The target is soluble cytochrome b562 from Acinetobacter, a member of a family of small helical bundles. The starting site spans its helical surface, with nonpolar side chains bordered by polar and charged ones. The binder is a three-helix miniprotein of 65 residues.

Target sequence: MLQSLKCTVLAVIIMTSSVAYAGSLEADMQGLAKNYTVFMKSSSTSQAKQALSEMKLNALDSKQNIPDTLMSEPDNSPEIKAYDKMLDQLVAEIDRLNGLVDTNLKQAQQVNTLMKIRDAGHKVFK

Starting binder: SSSEEIKILLKFLDIIEKVRKEGLNPELEEEAEEVFEEMEKNGGPSSKEFEFLFRIIFALAVSNQ

In silico complex, binder last:
């Protein structure tokens, strides 16, 4: 089992977001969680890359399915731009992992404990 | 406020980009802690969608460092 805290944090996020908007955004969030788990459990480069590719599709599709709280905002609002930038950053991290898988699958699946960031995140996100 | 939250989120995204380029180090870890504390003082994320995205990005950023 990979570092359970990081897998647990992702699974908890999905479970606590079960009341989120039903439809494409919910499917994208469920896909992200599922494919991250598949990636972390992958034993082959091709299996890992396929999971990361599905995660990337989920993230890109999320850009087309904005949250309800942002639906009233203009397309050029700071809130919409921040949403897009967060998803762009997610895609960038997925792409970085995809490249790392090509050179070292086990390193790409390695989880480091970052005590200060983990503790700070728990205070904000419970 | 949502304006303050957006500023805080942009600071965090900037840190994540630095971590991607340079790797996590004590200075960047301290910067991230300060941004998380700033978010806590602002009352946390303003929506479940922002909270979810921030948590996923955070999880991915720490998973390969």
């Amino acid at each position: 089992m990979l570092q359970s805290l990081k897998c647990t944090v992702l699974a908890v996020i999905i479970m606590t977001s079960s009341v989120a908007y039903a439809g494409s955004l919910e499917a994208d969030m469920q896909g992200l969680a599922k494919n991250y788990t598949v990636f972390m459990k992958s034993s082959s480069t091709s299996q890992a890359k396929q999971a990361l590719s599905e995660m990337k599709l989920n993230a890109l599709d999320s850009k087309q399915n904005i949250p309800d709280t942002l639906m009233s905002e203009p397309d050029n609002s700071p809130e919409i731009k921040a949403y897009d930038k967060m998803l762009d950053q997610l895609v960038a991290e997925i792409d970085r992992l995809n490249g790392l898988v090509d050179t070292n699958l086990k390193q790409a699946q390695q989880v480091n404990t970052l005590m200060k960031i983990r503790d700070a995140g728990h205070k904000v996100f419970k | 406020s949502s304006s303050e939250e957006i500023k805080i989120l942009l600071k965090f995204l900037d840190i994540i980009e630095k971590v991607r380029k340079e790797g996590l180090n004590p200075e960047l870890e301290e910067e991230a802690e300060e941004v998380f504390e700033e978010m806590e003082k602002n009352g946390g994320p303003s929506s479940k969608e922002f909270e979810f995205l921030f948590r996923i990005i955070f999880a991915l950023a720490v998973s390969n460092q």

All structures here are models, and every effect on binding is predicted from them, not measured. Each variant is made from the running best and compared with it, and its mutations are kept only if it does better.

## Variant 1: helix 1

With p.Ser2Gln/p.Glu17Met, predicted binding is weaker. Binder Ser2 only grazes target Glu79, and binder Glu17 has no lasting target contact. The variant cannot be placed reliably on the target, and these sparse contacts do not explain why.

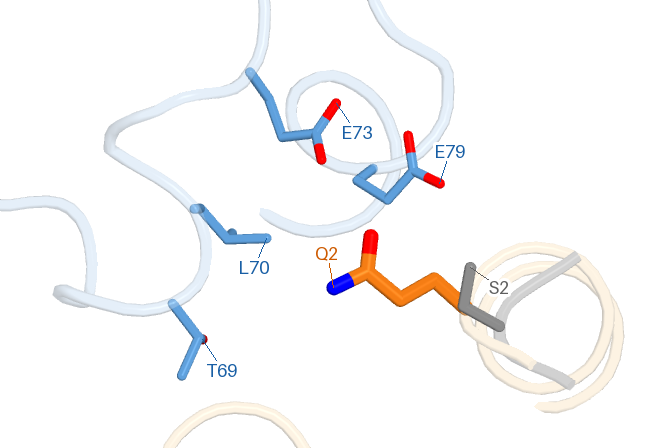
The p.Ser2Gln mutation overlaid on the earlier pose near target Glu73 and Glu79, with the old side chain gray, the new one orange and target residues blue. The close-ups each come from a single predicted structure, whose polar contacts are dashed; only those that persist from model to model count as bonds in the text.

## Variant 2: position 3

The predicted effect of p.Ser3Lys is negative. Binder Ser3 makes no steady contact with the target, yet a long, positive side chain here leaves the pose uncertain. The contacts offer no explanation.

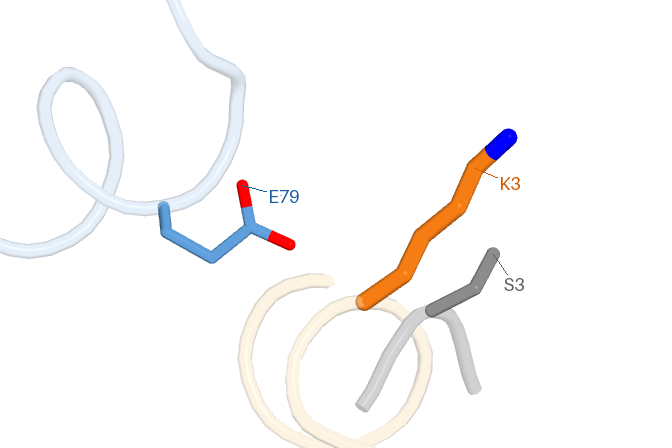
The p.Ser3Lys mutation overlaid on the earlier pose near target Glu79.

## Variant 3: positions 9 and 52

The p.Leu9Arg/p.Phe52Trp variant is a poorer predicted binder. Binder Leu9 rests on target Met86, and binder Phe52 on target Met29. No dependable pose remains. Either charge or extra bulk could disturb these nonpolar contacts.

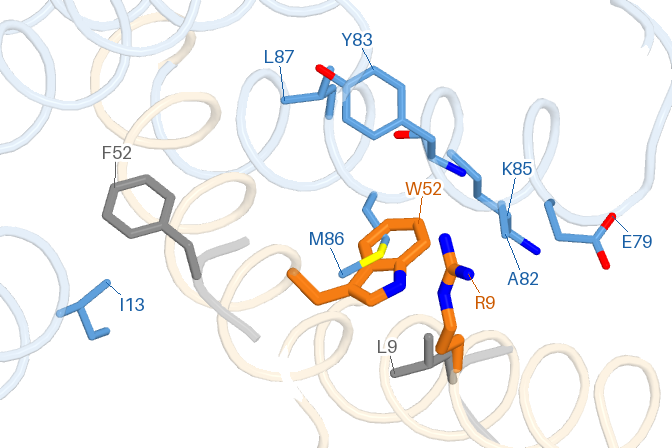
The p.Leu9Arg/p.Phe52Trp mutations overlaid on the earlier pose, with target Ala82, Tyr83 and Met86.

## Variant 4: positions 54 and 55

The modelled interface deteriorates with p.Phe54Leu/p.Arg55Phe. Both original residues lie against target Phe125, and binder Arg55 also hydrogen-bonds to its backbone. A phenylalanine side chain cannot donate that bond, which may contribute to the unresolved pose, although both changes arrive together.

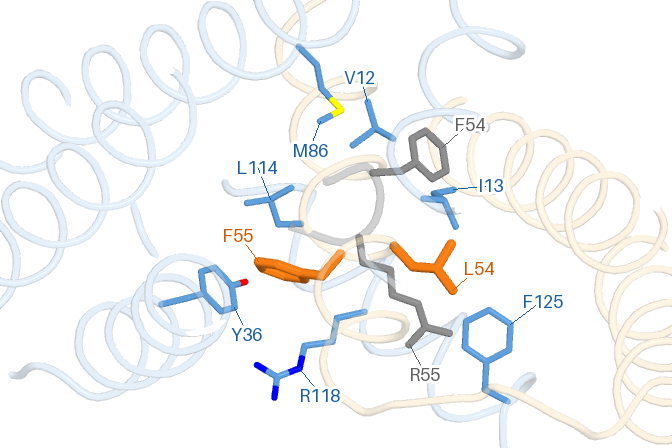
The p.Phe54Leu/p.Arg55Phe mutations with target Leu114, Arg118 and Phe125.

## Variant 5: position 53

The modelled interaction gets weaker with p.Leu53Gln. Binder Leu53 nestles among target Met29, Tyr83 and Leu87, whereas the variant has no reliable placement. Burying an amide among these largely nonpolar groups probably costs hydration without supplying replacement hydrogen bonds.

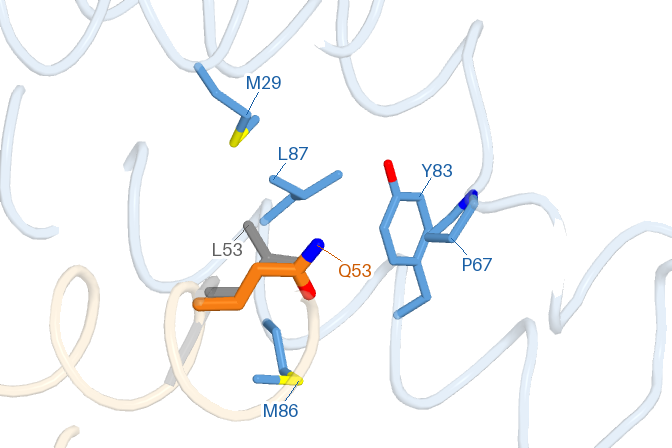
The p.Leu53Gln mutation overlaid on the earlier pose, with target Met29, Tyr83 and Leu87.

## Variant 6: position 24

For p.Leu24Trp, the predicted effect is negative. Leu24, in a binder loop, touches target Leu114 and Ile117. Tryptophan keeps the hydrophobic character but gives no trustworthy pose, perhaps because its broad ring system fits poorly in this arrangement.

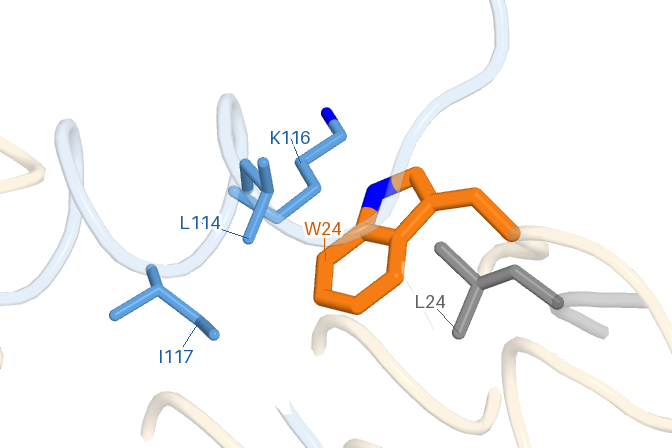
The p.Leu24Trp mutation with target Leu114, Lys116 and Ile117.

## Variant 7: positions 20 and 36

Predicted binding is weaker with p.Arg20Glu/p.Phe36Tyr. Binder Arg20 brushes target Gln89, Ala92, Glu93 and Arg96, while binder Phe36 lies against target Ile117, Ala120, Gly121 and Val124. The pose becomes uncertain. Reversing a charge near Glu93 or adding a hydroxyl to a nonpolar patch could each be responsible.

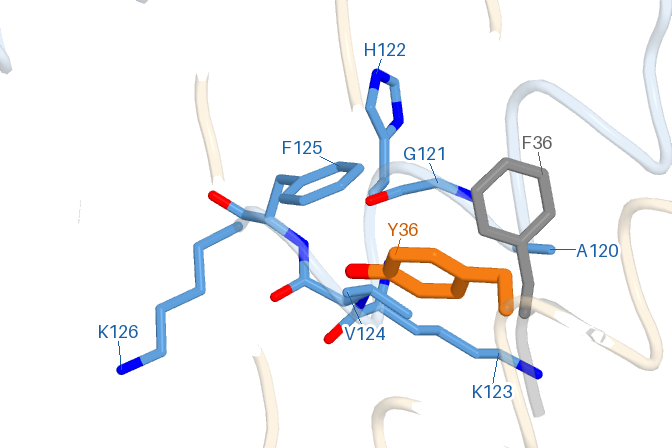
The p.Phe36Tyr mutation overlaid on the earlier pose, with target Ala120, Gly121 and Val124.

## Variant 8: position 50

The p.Phe50Trp mutation yields a poorer predicted binder. Binder Phe50, in helix 3, sits against target Leu70 and Met86. The variant finds no convincing pose, suggesting that this spot accommodates a phenyl ring more readily than the larger indole.

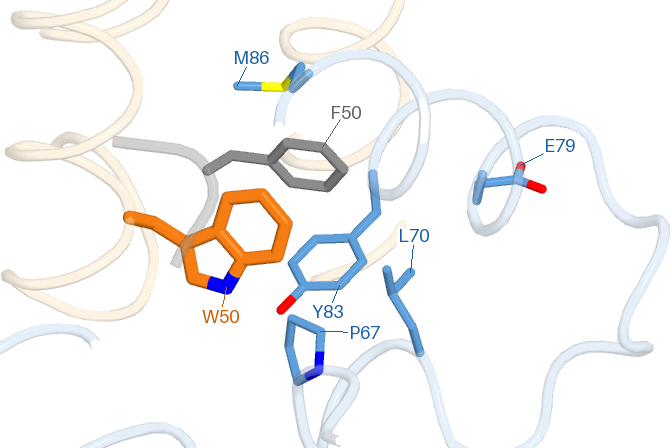
The p.Phe50Trp mutation with target Leu70, Tyr83 and Met86.

## Variant 9: position 24

With p.Leu24Arg, the modelled interface deteriorates. A charged side chain replaces the binder leucine that touches target Leu114 and Ile117, and placement is unreliable. Together with the tryptophan result, this suggests that leucine suits the starting arrangement better than either larger residue.

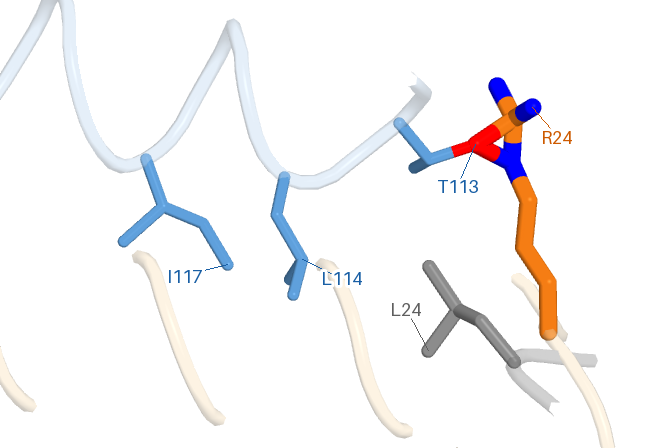
The p.Leu24Arg mutation with target Thr113, Leu114 and Ile117.

## Variant 10: position 60

Predicted binding is weaker for p.Leu60Asn. Binder Leu60 meets target Tyr36, Met55, Leu90 and Glu93, but the variant's pose is undetermined. Short, polar asparagine is probably a poor cover for this mostly hydrophobic patch.

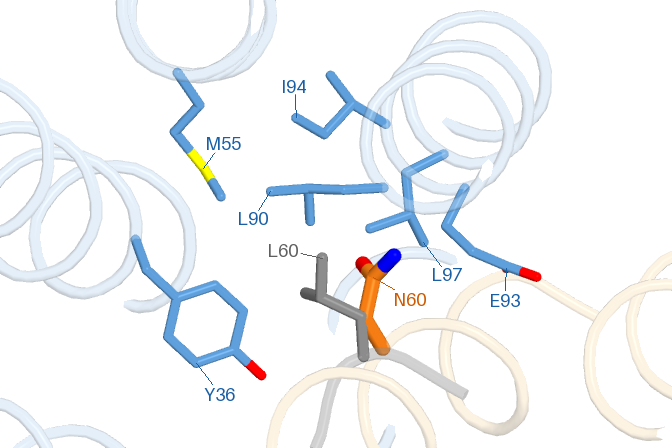
The p.Leu60Asn mutation overlaid on the earlier pose, with target Tyr36, Met55, Leu90 and Glu93.

## Variant 11: position 56

The p.Ile56Leu variant is a much better predicted binder and becomes the running best. Binder Ile56 contacts target Leu32 and Leu90. Leucine keeps both and also reaches target Tyr36 and Met55, probably because it branches farther from the backbone. Elsewhere, binder Asn64 gains a backbone-to-backbone hydrogen bond with target Gln110, while helix 2 loses contact with target Ala120 and Val124.

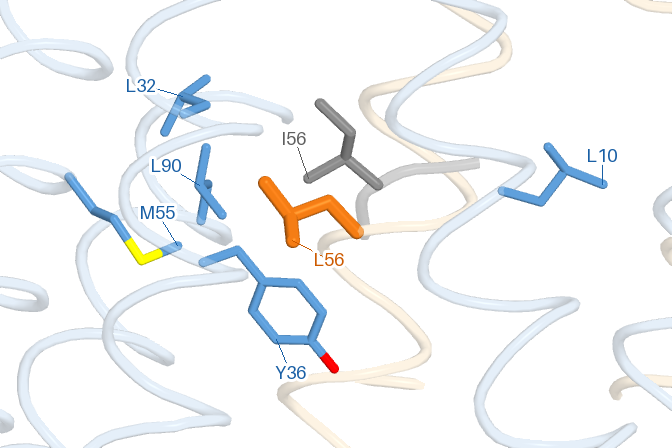
The p.Ile56Leu mutation with target Leu32, Tyr36, Met55 and Leu90.

## Variant 12: position 61

The modelled interface deteriorates sharply with p.Ala61Val. Valine retains alanine's contact with target Glu93, but the backbone hydrogen bonds from binder positions 60 and 61 to target Arg96 disappear, as does the bond to target Gln110. A branched side chain may crowd this close approach to the target.

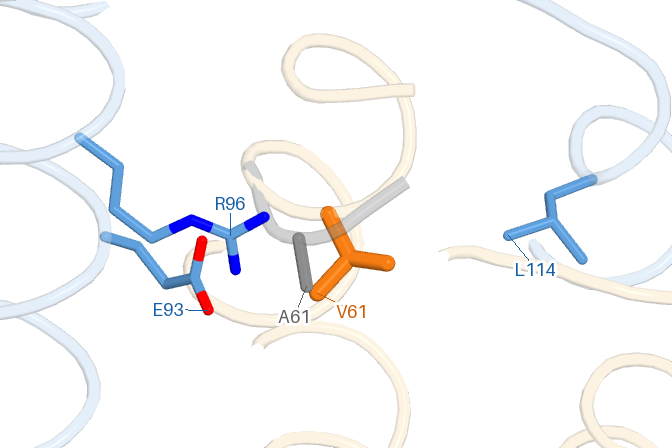
The p.Ala61Val mutation with target Glu93, Arg96 and Leu114.

## Variant 13: position 49

The predicted effect of p.Glu49Ser is negative. Binder Glu49 lies against target Leu25 and Met29, whereas serine reaches only Met29. The pose shifts, bringing binder Phe50 onto target Pro67 and parting binder Glu51 from target Phe125. Glutamate may be useful here for its length, since its methylene groups can touch nonpolar neighbours.

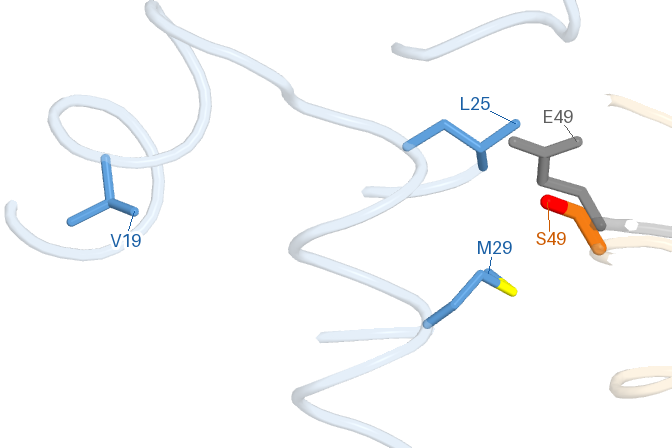
The p.Glu49Ser mutation with target Leu25 and Met29.

## Variant 14: position 13

With p.Leu13Ala, predicted binding is far weaker. Binder Leu13 spans target Lys85, Met86 and Gln89, while alanine merely skims Gln89. Binder Phe12 picks up Met86, but binder Leu56 loses target Met55 and binder Ala61 loses its bond to target Arg96. Leu13 thus appears to brace the wider interface.

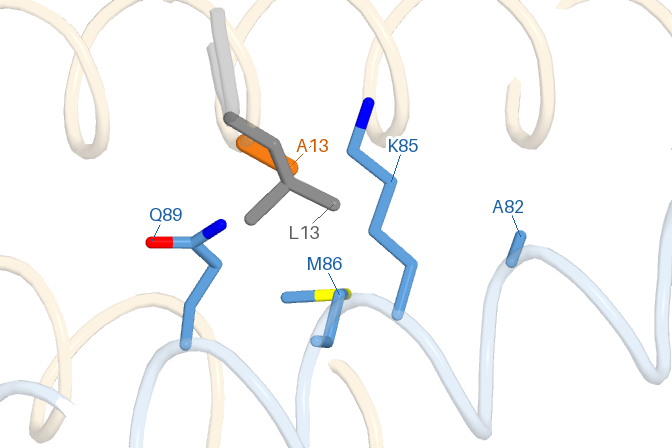
The p.Leu13Ala mutation with target Lys85, Met86 and Gln89.

## Variant 15: positions 24 and 63

The modelled interaction gets stronger with p.Leu24Tyr/p.Ser63Ala, the new running best. Binder Leu24 by now only grazes target Asn112, and tyrosine adds a light touch on target Leu114. Binder Ala63 brushes target Leu97, Leu100, Gln107, Ala108 and Gln110.

The pose shifts: backbone bonds from binder positions 60, 61 and 63 to target Arg96 go, binder Asn64 hydrogen-bonds to target Glu93, and binder Leu9 reaches target Ala82. The rearrangement may account for the gain, but neither mutation can be credited alone.

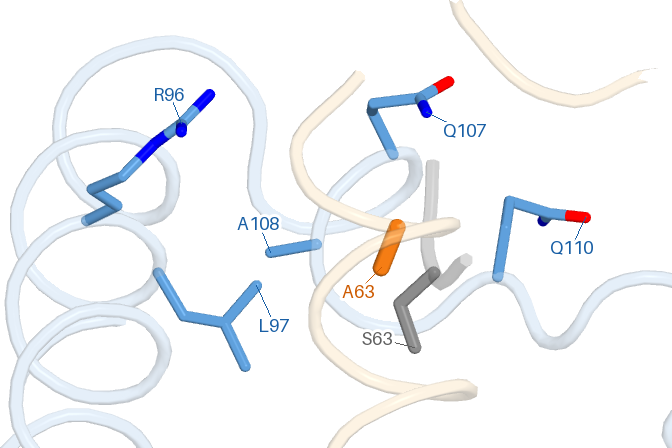
The p.Ser63Ala mutation with target Arg96, Leu97, Gln107, Ala108 and Gln110.

## Variant 16: helix 2

The modelled interface improves with p.Phe36Ile/p.Asn42Val, and both are carried forward. Neither original residue holds a steady target contact at this stage. Binder Ile36 just reaches target Leu114, and binder Val42 stays clear. Elsewhere, binder Ser46 gains hydrogen bonds to the backbone of target Asp68 and Thr69, and binder Ile6 meets target Leu70. The benefit is probably indirect and belongs to the pair.

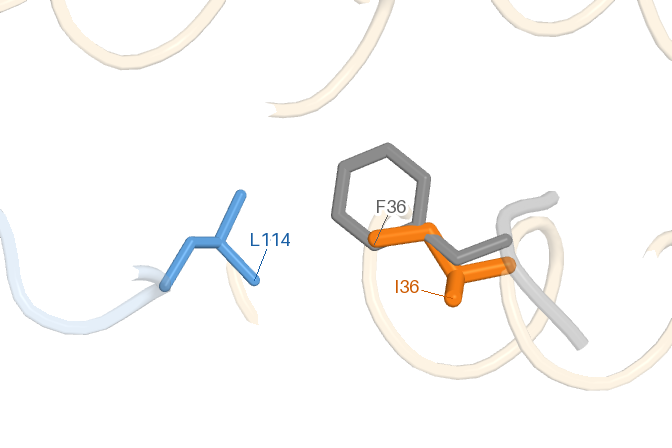
The p.Phe36Ile mutation with target Leu114.

## Variant 17: position 57

Predicted binding is stronger with p.Ile57Leu, which joins the running best. Binder Ile57 contacts target Met86 and Leu90, whereas leucine lies along target Gln89, Leu90 and Glu93. Binder Leu10 gains target Ala82, while binder Ile16 releases Gln89. Leucine's shape, and perhaps its greater helix propensity, may suit this stretch.

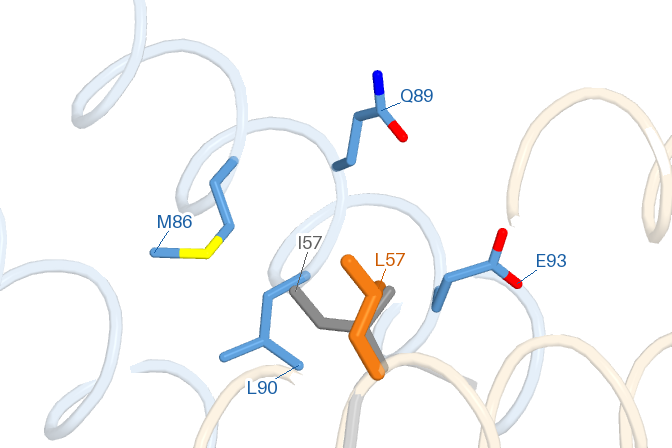
The p.Ile57Leu mutation with target Met86, Gln89, Leu90 and Glu93.

## What the target asks of a binder

The best design overall carries p.Leu24Tyr/p.Phe36Ile/p.Asn42Val/p.Ile56Leu/p.Ile57Leu/p.Ser63Ala. It is a far better predicted binder than the start, with a confidently modelled interface.

Final binder: SSSEEIKILLKFLDIIEKVRKEGYNPELEEEAEEVIEEMEKVGGPSSKEFEFLFRLLFALAVANQ

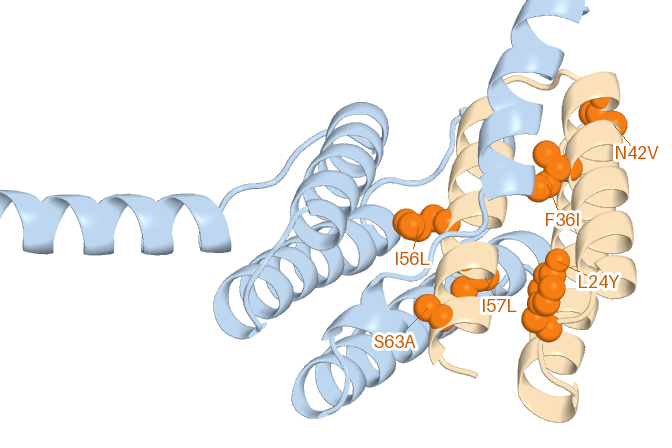
The final complex, with the target pale blue, the binder pale orange and side chains that differ from the start as orange spheres.

The predictions favor a hydrophobic face on helix 3, with leucines at binder positions 53, 56, 57 and 60 covering target Met29, Leu32, Tyr36, Met55, Met86, Leu87 and Leu90. Binder Phe50, Phe52 and the long Glu49 extend this face, and helix 1 supports it with Leu9 and Leu13 around target Met86. The starting contacts with target Ile117 through Phe125 drop out of the final interface.

Polar groups line the rim in the final model. Binder Glu5 and Ser46 hydrogen-bond to target Thr69, and binder Asn64 to target Glu93. Binder Arg20 forms a salt bridge with Glu93, despite lying near the like charge of target Arg96.

The predictions argue against polar amides at binder positions 53 and 60, shortened side chains at 13 and 49, and added bulk at 50 and 61. At 56 and 57, they favor leucine over isoleucine, a change of shape alone.